# Nanobody substitutions against a YwqJ-like deaminase

The target, a YwqJ-like deaminase from Bacillaceae: MESGGVKGTGNSKIQLGKEDLDALRKKWNVPETNTIAVGKTDVKGLRDLAFEGGSPEVRKEAGLPSLDTILPNREIRAPYDHLKNPKLAQFTRHAEEGVLNEFDYAIKKAGIEPTEVTGTLRIHQSNPRGVCNKCSKGLLKPHPIEKSGIFYQASKKYPNLTIEVTSEIDGSVKTNGLLSFVLKDGKIIE

The starting nanobody and first template, numbered sequentially along the chain: EVQLVESGGGLVQPGGSLRLSCAASGRTSSVYFKGWYRQAPGKGRELVAGISTLTDNTGYADSVKGRFTISRDNAKNTLYLQMNSLRPEDTAVYYCAFQRASQRGGDYYPVYYWGQGTLVTVSS

All structures and binding changes here come from computer prediction, not laboratory measurement.

## Ser29Phe + Lys34Arg + Tyr109Met

What happens when peripheral binder residues change? Ser29 rests against target Glu190, Lys34 has no stable contact, and Tyr109 grazes target Leu178.

The mutant is predicted to be neutral, so the template stays. Phe29 loses Glu190, Arg34 finds no partner, and Met109 brushes target Asn133 and Leu178. These light contacts probably contribute little.

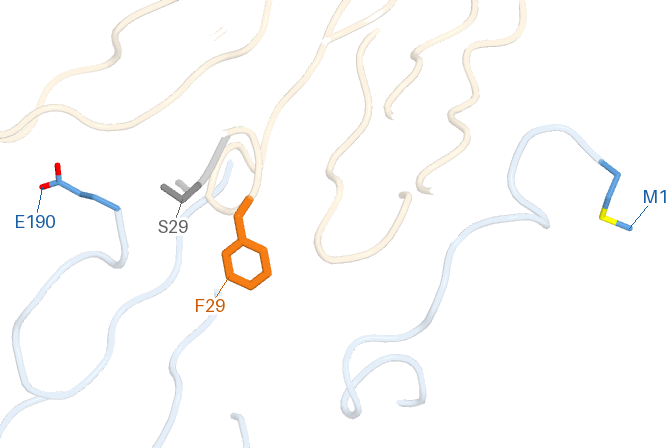
Ser29Phe near target Met1 and Glu190, with the old side chain gray, the new one orange and target residues blue. These views use one predicted model apiece and draw its polar contacts as dashes; some don't hold up in repeat predictions, and the text doesn't count them.

## Phe33Trp + Asp107Asn + Tyr108Asn

How do CDR1 and CDR3 respond together? Phe33 packs against target Ile169 and Leu179, and Asp107 against Lys137. Tyr108 lies among target Ser136, Tyr152, Leu183 and Ile188, hydrogen-bonding to Ser136 and Gly186.

This is a poorer predicted binder and is dropped. Asn107 keeps Lys137, but Trp33 loses Ile169, and Asn108 retains only Ser136 and Ile188. Reduced hydrophobic packing may contribute.

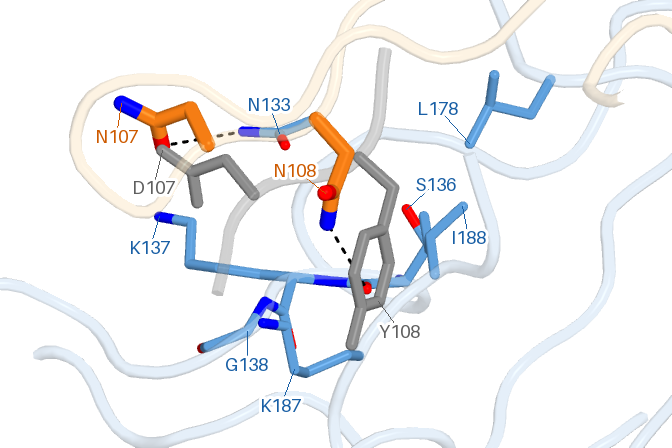
Tyr108Asn and Asp107Asn near target Ser136, Lys137 and Ile188.

## Tyr32Phe + Tyr108Phe

What if both tyrosines lose their hydroxyls? Tyr32 covers target Ser180, Phe181 and Val182 and bonds to the Ile189 backbone, while Tyr108 bonds to target Ser136 and Gly186.

The pair is computed to be favorable and becomes the template. Those bonds disappear, but Phe32 keeps its packing, and Phe108 meets target Ser136, Leu140 and Ile188. Burying a hydroxyl costs it its water, which may explain the gain at either site.

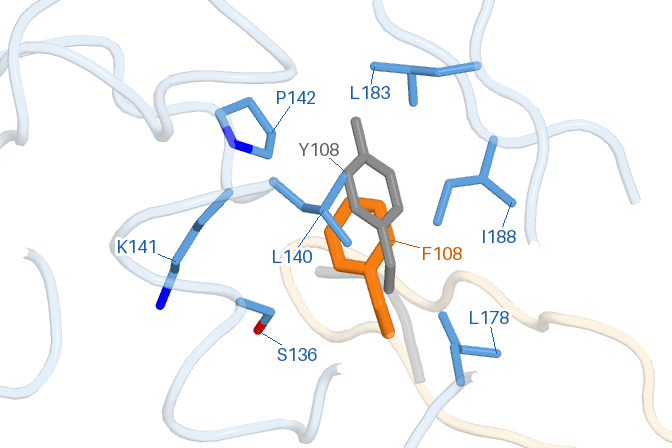
Tyr108Phe near target Ser136, Leu140 and Ile188.

## Asp56Gly + Gln99Met

Can methionine replace an amide? Gln99 hydrogen-bonds to the backbone of target Gly177 and Leu179, whereas Asp56 has no lasting contact.

The mutant is a much poorer predicted binder and is discarded. Gly56 remains unengaged, Met99 only skims target Leu179 and Ser180, and the pose moves. The lost backbone bonds are the likeliest cause.

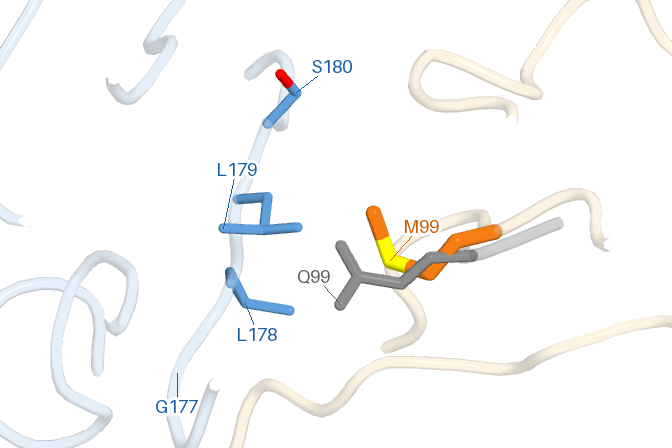
Gln99Met near target Gly177, Leu179 and Ser180.

## Phe32Arg + Lys34Met + Gln99Glu

What does rearranging charge do? Phe32 covers target Ser180 through Val182, Gln99 bonds to the target backbone, and Lys34 lacks a partner.

The combination is predicted to be strongly deleterious and is not kept. Arg32 bonds to target Ile189 but loses Phe181, and Met34 stays unengaged. Glu99 loses its bonds, plausibly because a carboxylate cannot donate hydrogens to backbone carbonyls.

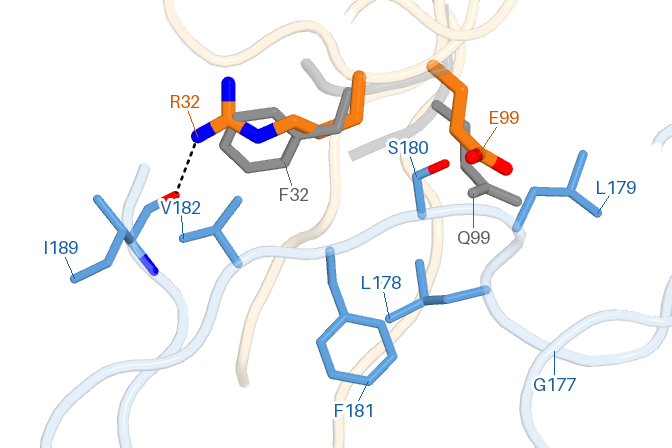
Phe32Arg and Gln99Glu near target Leu179, Phe181 and Ile189.

## Tyr109Ile + Tyr112Thr

How do branched side chains fare in CDR3? Tyr109 grazes target Leu178, and Tyr112 lightly touches target Thr175 and Gly177.

The change is computed to be highly unfavorable, and the template stands. No reliable binding arrangement emerges, which such faint contacts do not explain.

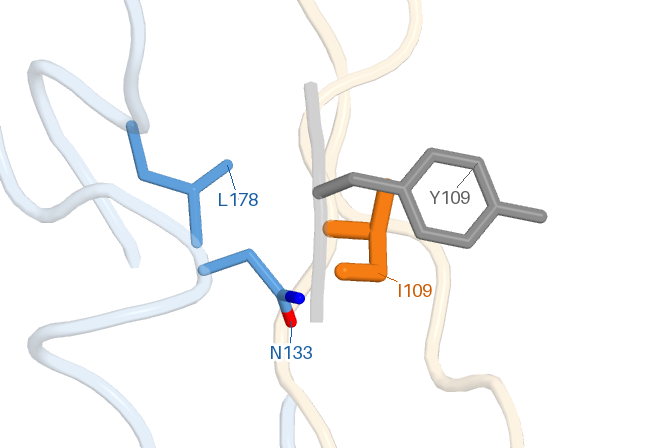
Tyr109Ile, overlaid on the template's pose, near target Asn133 and Leu178.

## Gln99Phe + Gln103Asn

What follows from replacing these CDR3 glutamines? Gln99 bonds to target Gly177 and Leu179, while Gln103 brushes target Lys187, Ile188 and Glu190.

A far poorer predicted binder results and is set aside. Its placement is uncertain, but phenylalanine cannot supply the amide's hydrogen bonds, making position 99 the main suspect.

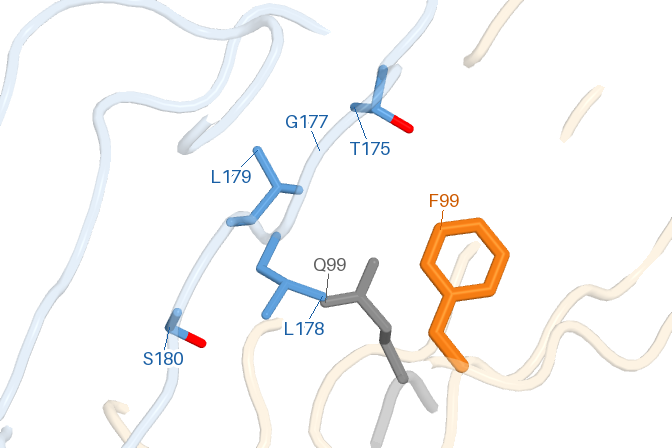
Gln99Phe near target Gly177, Leu178 and Leu179.

## Phe32Met + Phe33Val + Gly50Ser

Can nonaromatic residues serve in CDR1? Phe32 covers target Ser180 through Val182, Phe33 meets target Ile169 and Leu179, and Gly50 grazes Ile169.

These substitutions are predicted to be severely deleterious and are abandoned. Met32 loses Phe181, Val33 loses Ile169, and Ser50 still only grazes it. The pose shifts, and CDR2 releases target Arg122. The rings probably fill this surface more completely.

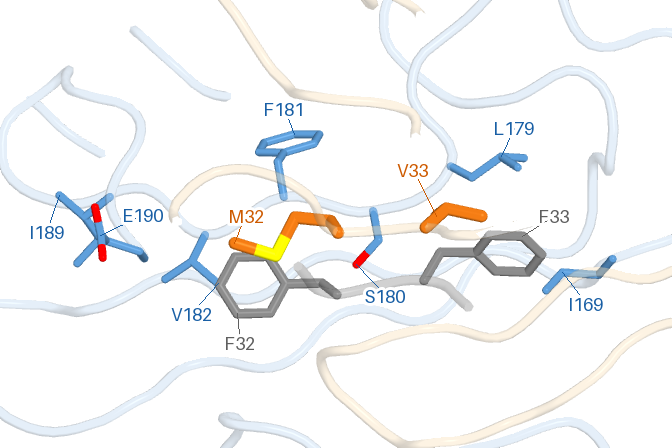
Phe32Met and Phe33Val near target Ile169, Leu179 and Phe181.

## Phe32Leu + Tyr109Asn

What about leucine on the target strand? Phe32 spans target Ser180 through Val182, and Tyr109 skims target Leu178.

This mutant is computed to be very unfavorable, leaving the template unchanged. Leu32 misses Val182, and Asn109 merely brushes target Asn133. Leucine may be too small to span the strand, though Asn109 could share responsibility.

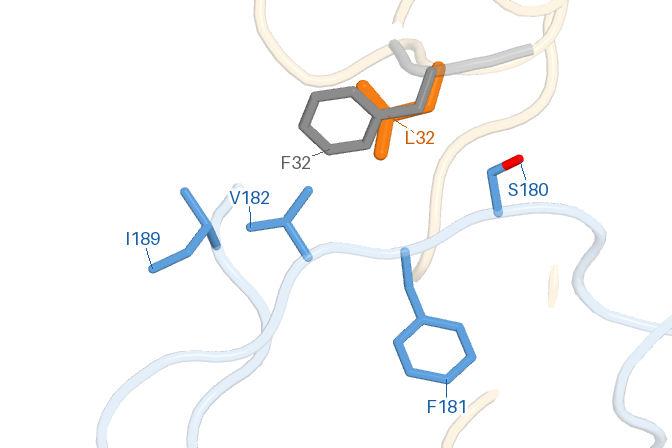
Phe32Leu near target Ser180, Phe181 and Val182.

## Phe33Lys + Ser52Tyr + Gly59Ala

How does the surface around target Ile169 receive charge and bulk? Phe33 packs against it and Leu179. Ser52 and Gly59 graze it, with Ser52 also near target Thr166 and Ser180.

The mutant is a much poorer predicted binder and is rejected. No dependable pose is found. Lysine on a hydrophobic patch and crowding by tyrosine are both plausible causes.

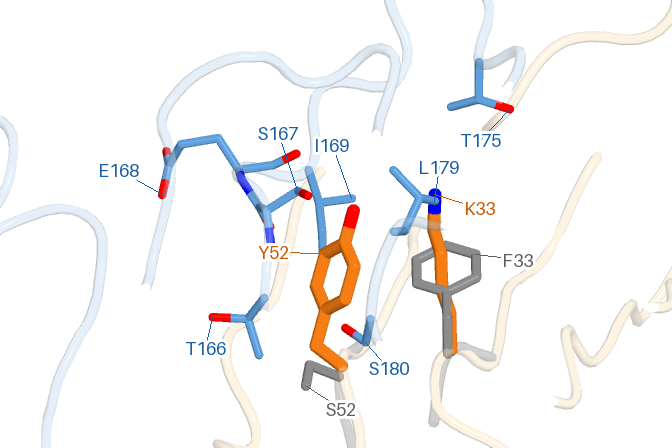
Ser52Tyr and Phe33Lys, overlaid on the template's pose, near target Thr166, Ile169 and Leu179.

## Arg27His + Ser30Tyr + Gly59Leu

What happens beside the target's C-terminus? Arg27 bonds to the backbone of target Glu190, Ser30 packs against Glu190, and Gly59 brushes target Ile169.

The set is predicted to be deleterious and is not retained. His27 disengages, Tyr30 covers target Ile188 through Glu190, and Leu59 packs against Ile169. The pose shifts, however, and CDR2 loses target Arg122 and Leu16, perhaps outweighing the added packing.

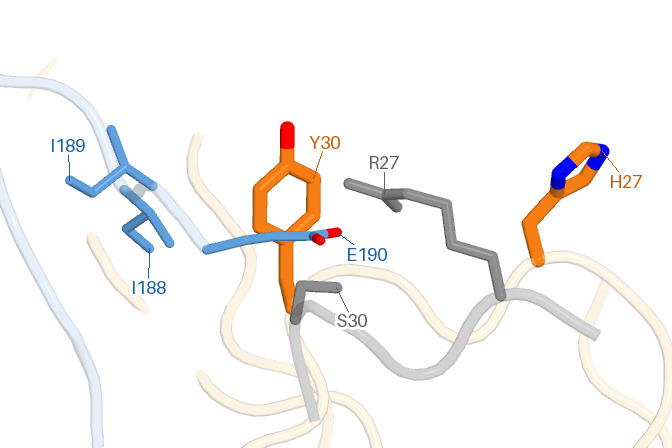
Ser30Tyr and Arg27His near target Ile188, Ile189 and Glu190.

## Phe32Ile + Leu54Val

What do smaller hydrophobic residues do around target Val182? Phe32 and Leu54 both touch it. Leu54 also meets target Glu164 and Thr166, and its backbone bonds to target Arg122.

The pair is computed to be strongly unfavorable and is dropped. The complex cannot be modelled reliably. Shorter, beta-branched side chains may leave these strands poorly covered.

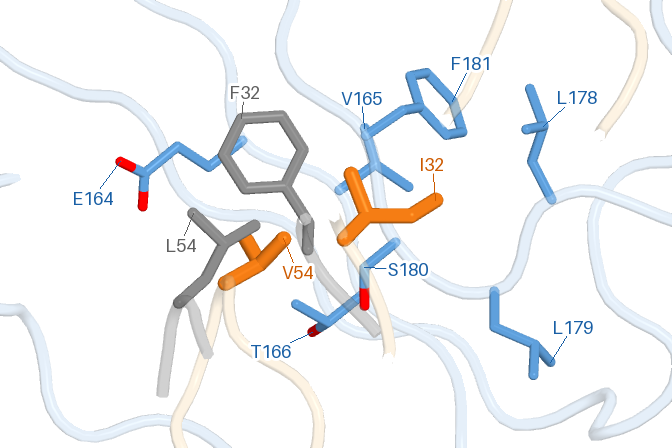
Leu54Val and Phe32Ile, overlaid on the template's pose, near target Glu164, Thr166 and Phe181.

## Thr58Ile + Ser102Lys + Gln103Asn

How sensitive are these glancing contacts? Thr58 brushes target Ile169, Ser102 brushes target Glu190, and Gln103 skims target Lys187, Ile188 and Glu190.

Predicted binding is essentially unchanged, and so is the template. Ile58 and Lys102 remain marginal, while the Asn103 backbone bonds to Glu190. Tolerance of Asn103 here further implicates Phe99 in their earlier pairing.

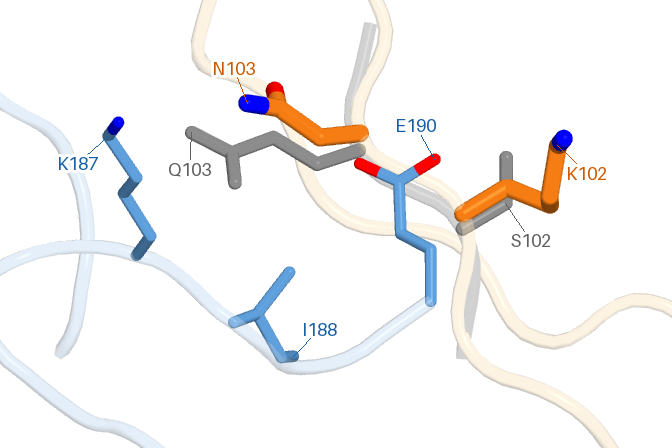
Gln103Asn and Ser102Lys near target Lys187, Ile188 and Glu190.

## Thr55Trp + Phe108Gln

What if one site gains a ring and another loses one? Thr55 rests against target Arg122, and Phe108 against target Ser136, Leu140 and Ile188.

The exchange is computed to be neutral and is not adopted. Trp55 adds target Glu164, Thr166 and a bond to the Leu16 backbone. Gln108 keeps Leu140 and Ile188 and bonds to Ser136. Both may be tolerated, or their effects may cancel.

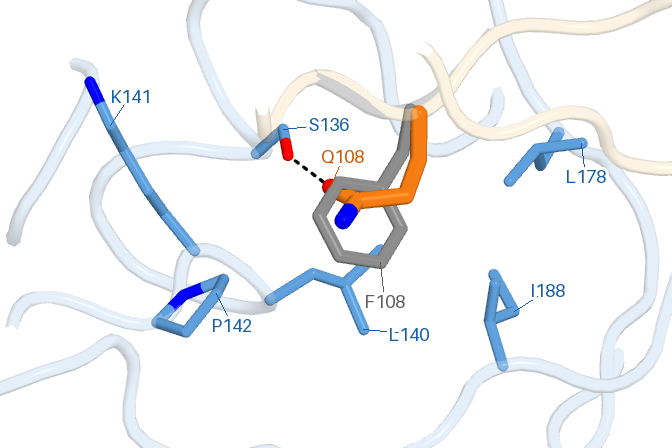
Phe108Gln near target Ser136, Leu140 and Ile188.

## Ser52Asn + Asp56Gly + Phe108Tyr

How does tyrosine's return combine with CDR2 changes? Ser52 grazes target Thr166, Ile169 and Ser180, Asp56 has no stable partner, and Phe108 meets target Ser136, Leu140 and Ile188.

The mutant is a better predicted binder and becomes the template. In a shifted pose, Asn52 bonds to Ser180, while Gly56 stays unengaged. Tyr108 bonds to target Ser136 and Gly186 and packs against Phe151, Tyr152, Leu183 and Ile188. This fuller fit may help, though no substitution is tested alone. Gly56's presence also points to Met99 as the earlier liability.

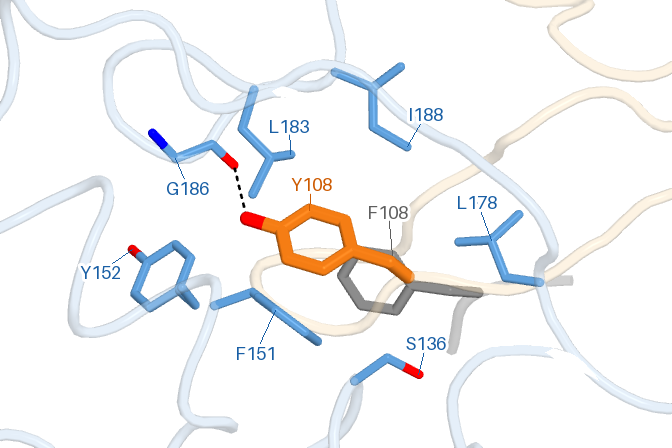
Phe108Tyr near target Ser136, Phe151, Tyr152 and Gly186.

## Ala101His + Gly106Pro

How does CDR3 take added bulk and rigidity? Ala101 nestles against target Leu178, Phe181 and Ile188, and Gly106 skims target Ser136 and Tyr152.

The pair is predicted to be highly deleterious and is discarded. Pro106 reaches target Lys141, but the pose moves, and both His101 and binder Phe32 lose Phe181. Histidine may crowd the site, or proline may distort the loop.

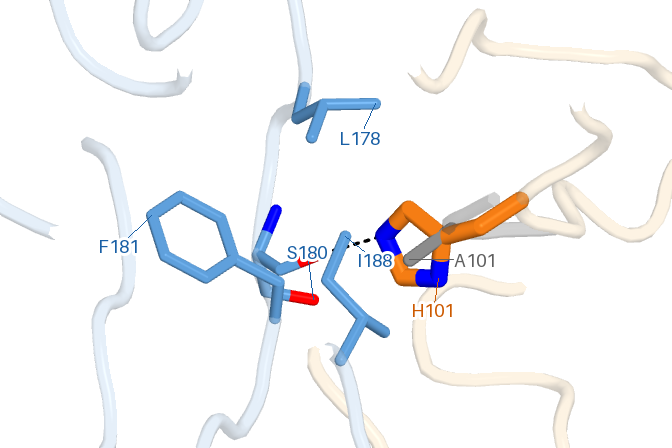
Ala101His near target Leu178, Phe181 and Ile188.

## What this target wants

The best design carries Tyr32Phe + Ser52Asn + Asp56Gly, with Tyr108 restored. It is a far better predicted binder than the start, and its interface is confidently modelled.

Its sequence: EVQLVESGGGLVQPGGSLRLSCAASGRTSSVFFKGWYRQAPGKGRELVAGINTLTGNTGYADSVKGRFTISRDNAKNTLYLQMNSLRPEDTAVYYCAFQRASQRGGDYYPVYYWGQGTLVTVSS

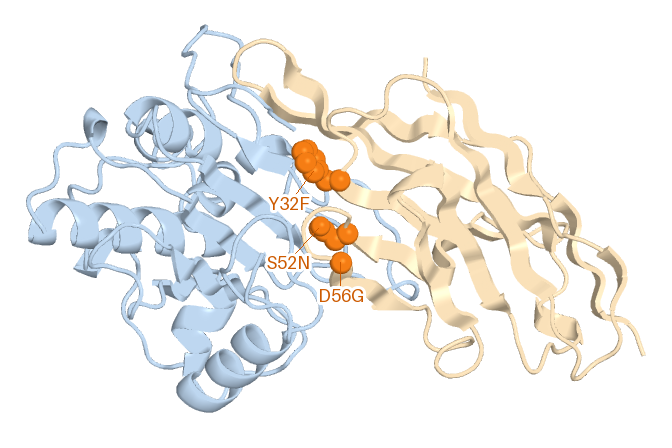
The final complex, with the target pale blue, the binder pale orange and side chains that differ from the start as orange spheres.

The predictions favor hydrophobic cover over the target's strands and neighboring loops: binder Phe32 across target Ser180 through Val182, Phe33 against Ile169 and Leu179, and Leu54 against Glu164 and Val182. They also favor neutral amides, with binder Gln99 bonding to the backbone of target Gly177 and Leu179, and Asn52 to Ser180. A small residue appears to suit binder position 101. Tyr108 combines packing with hydrogen bonds, although phenylalanine and glutamine are accommodated there in some combinations.

The predictions argue against nonaromatic residues at binder position 32, replacing Phe33 or Gln99, and added bulk that comes with a loss of existing contacts. Because every mutant combines substitutions, these preferences remain inferences.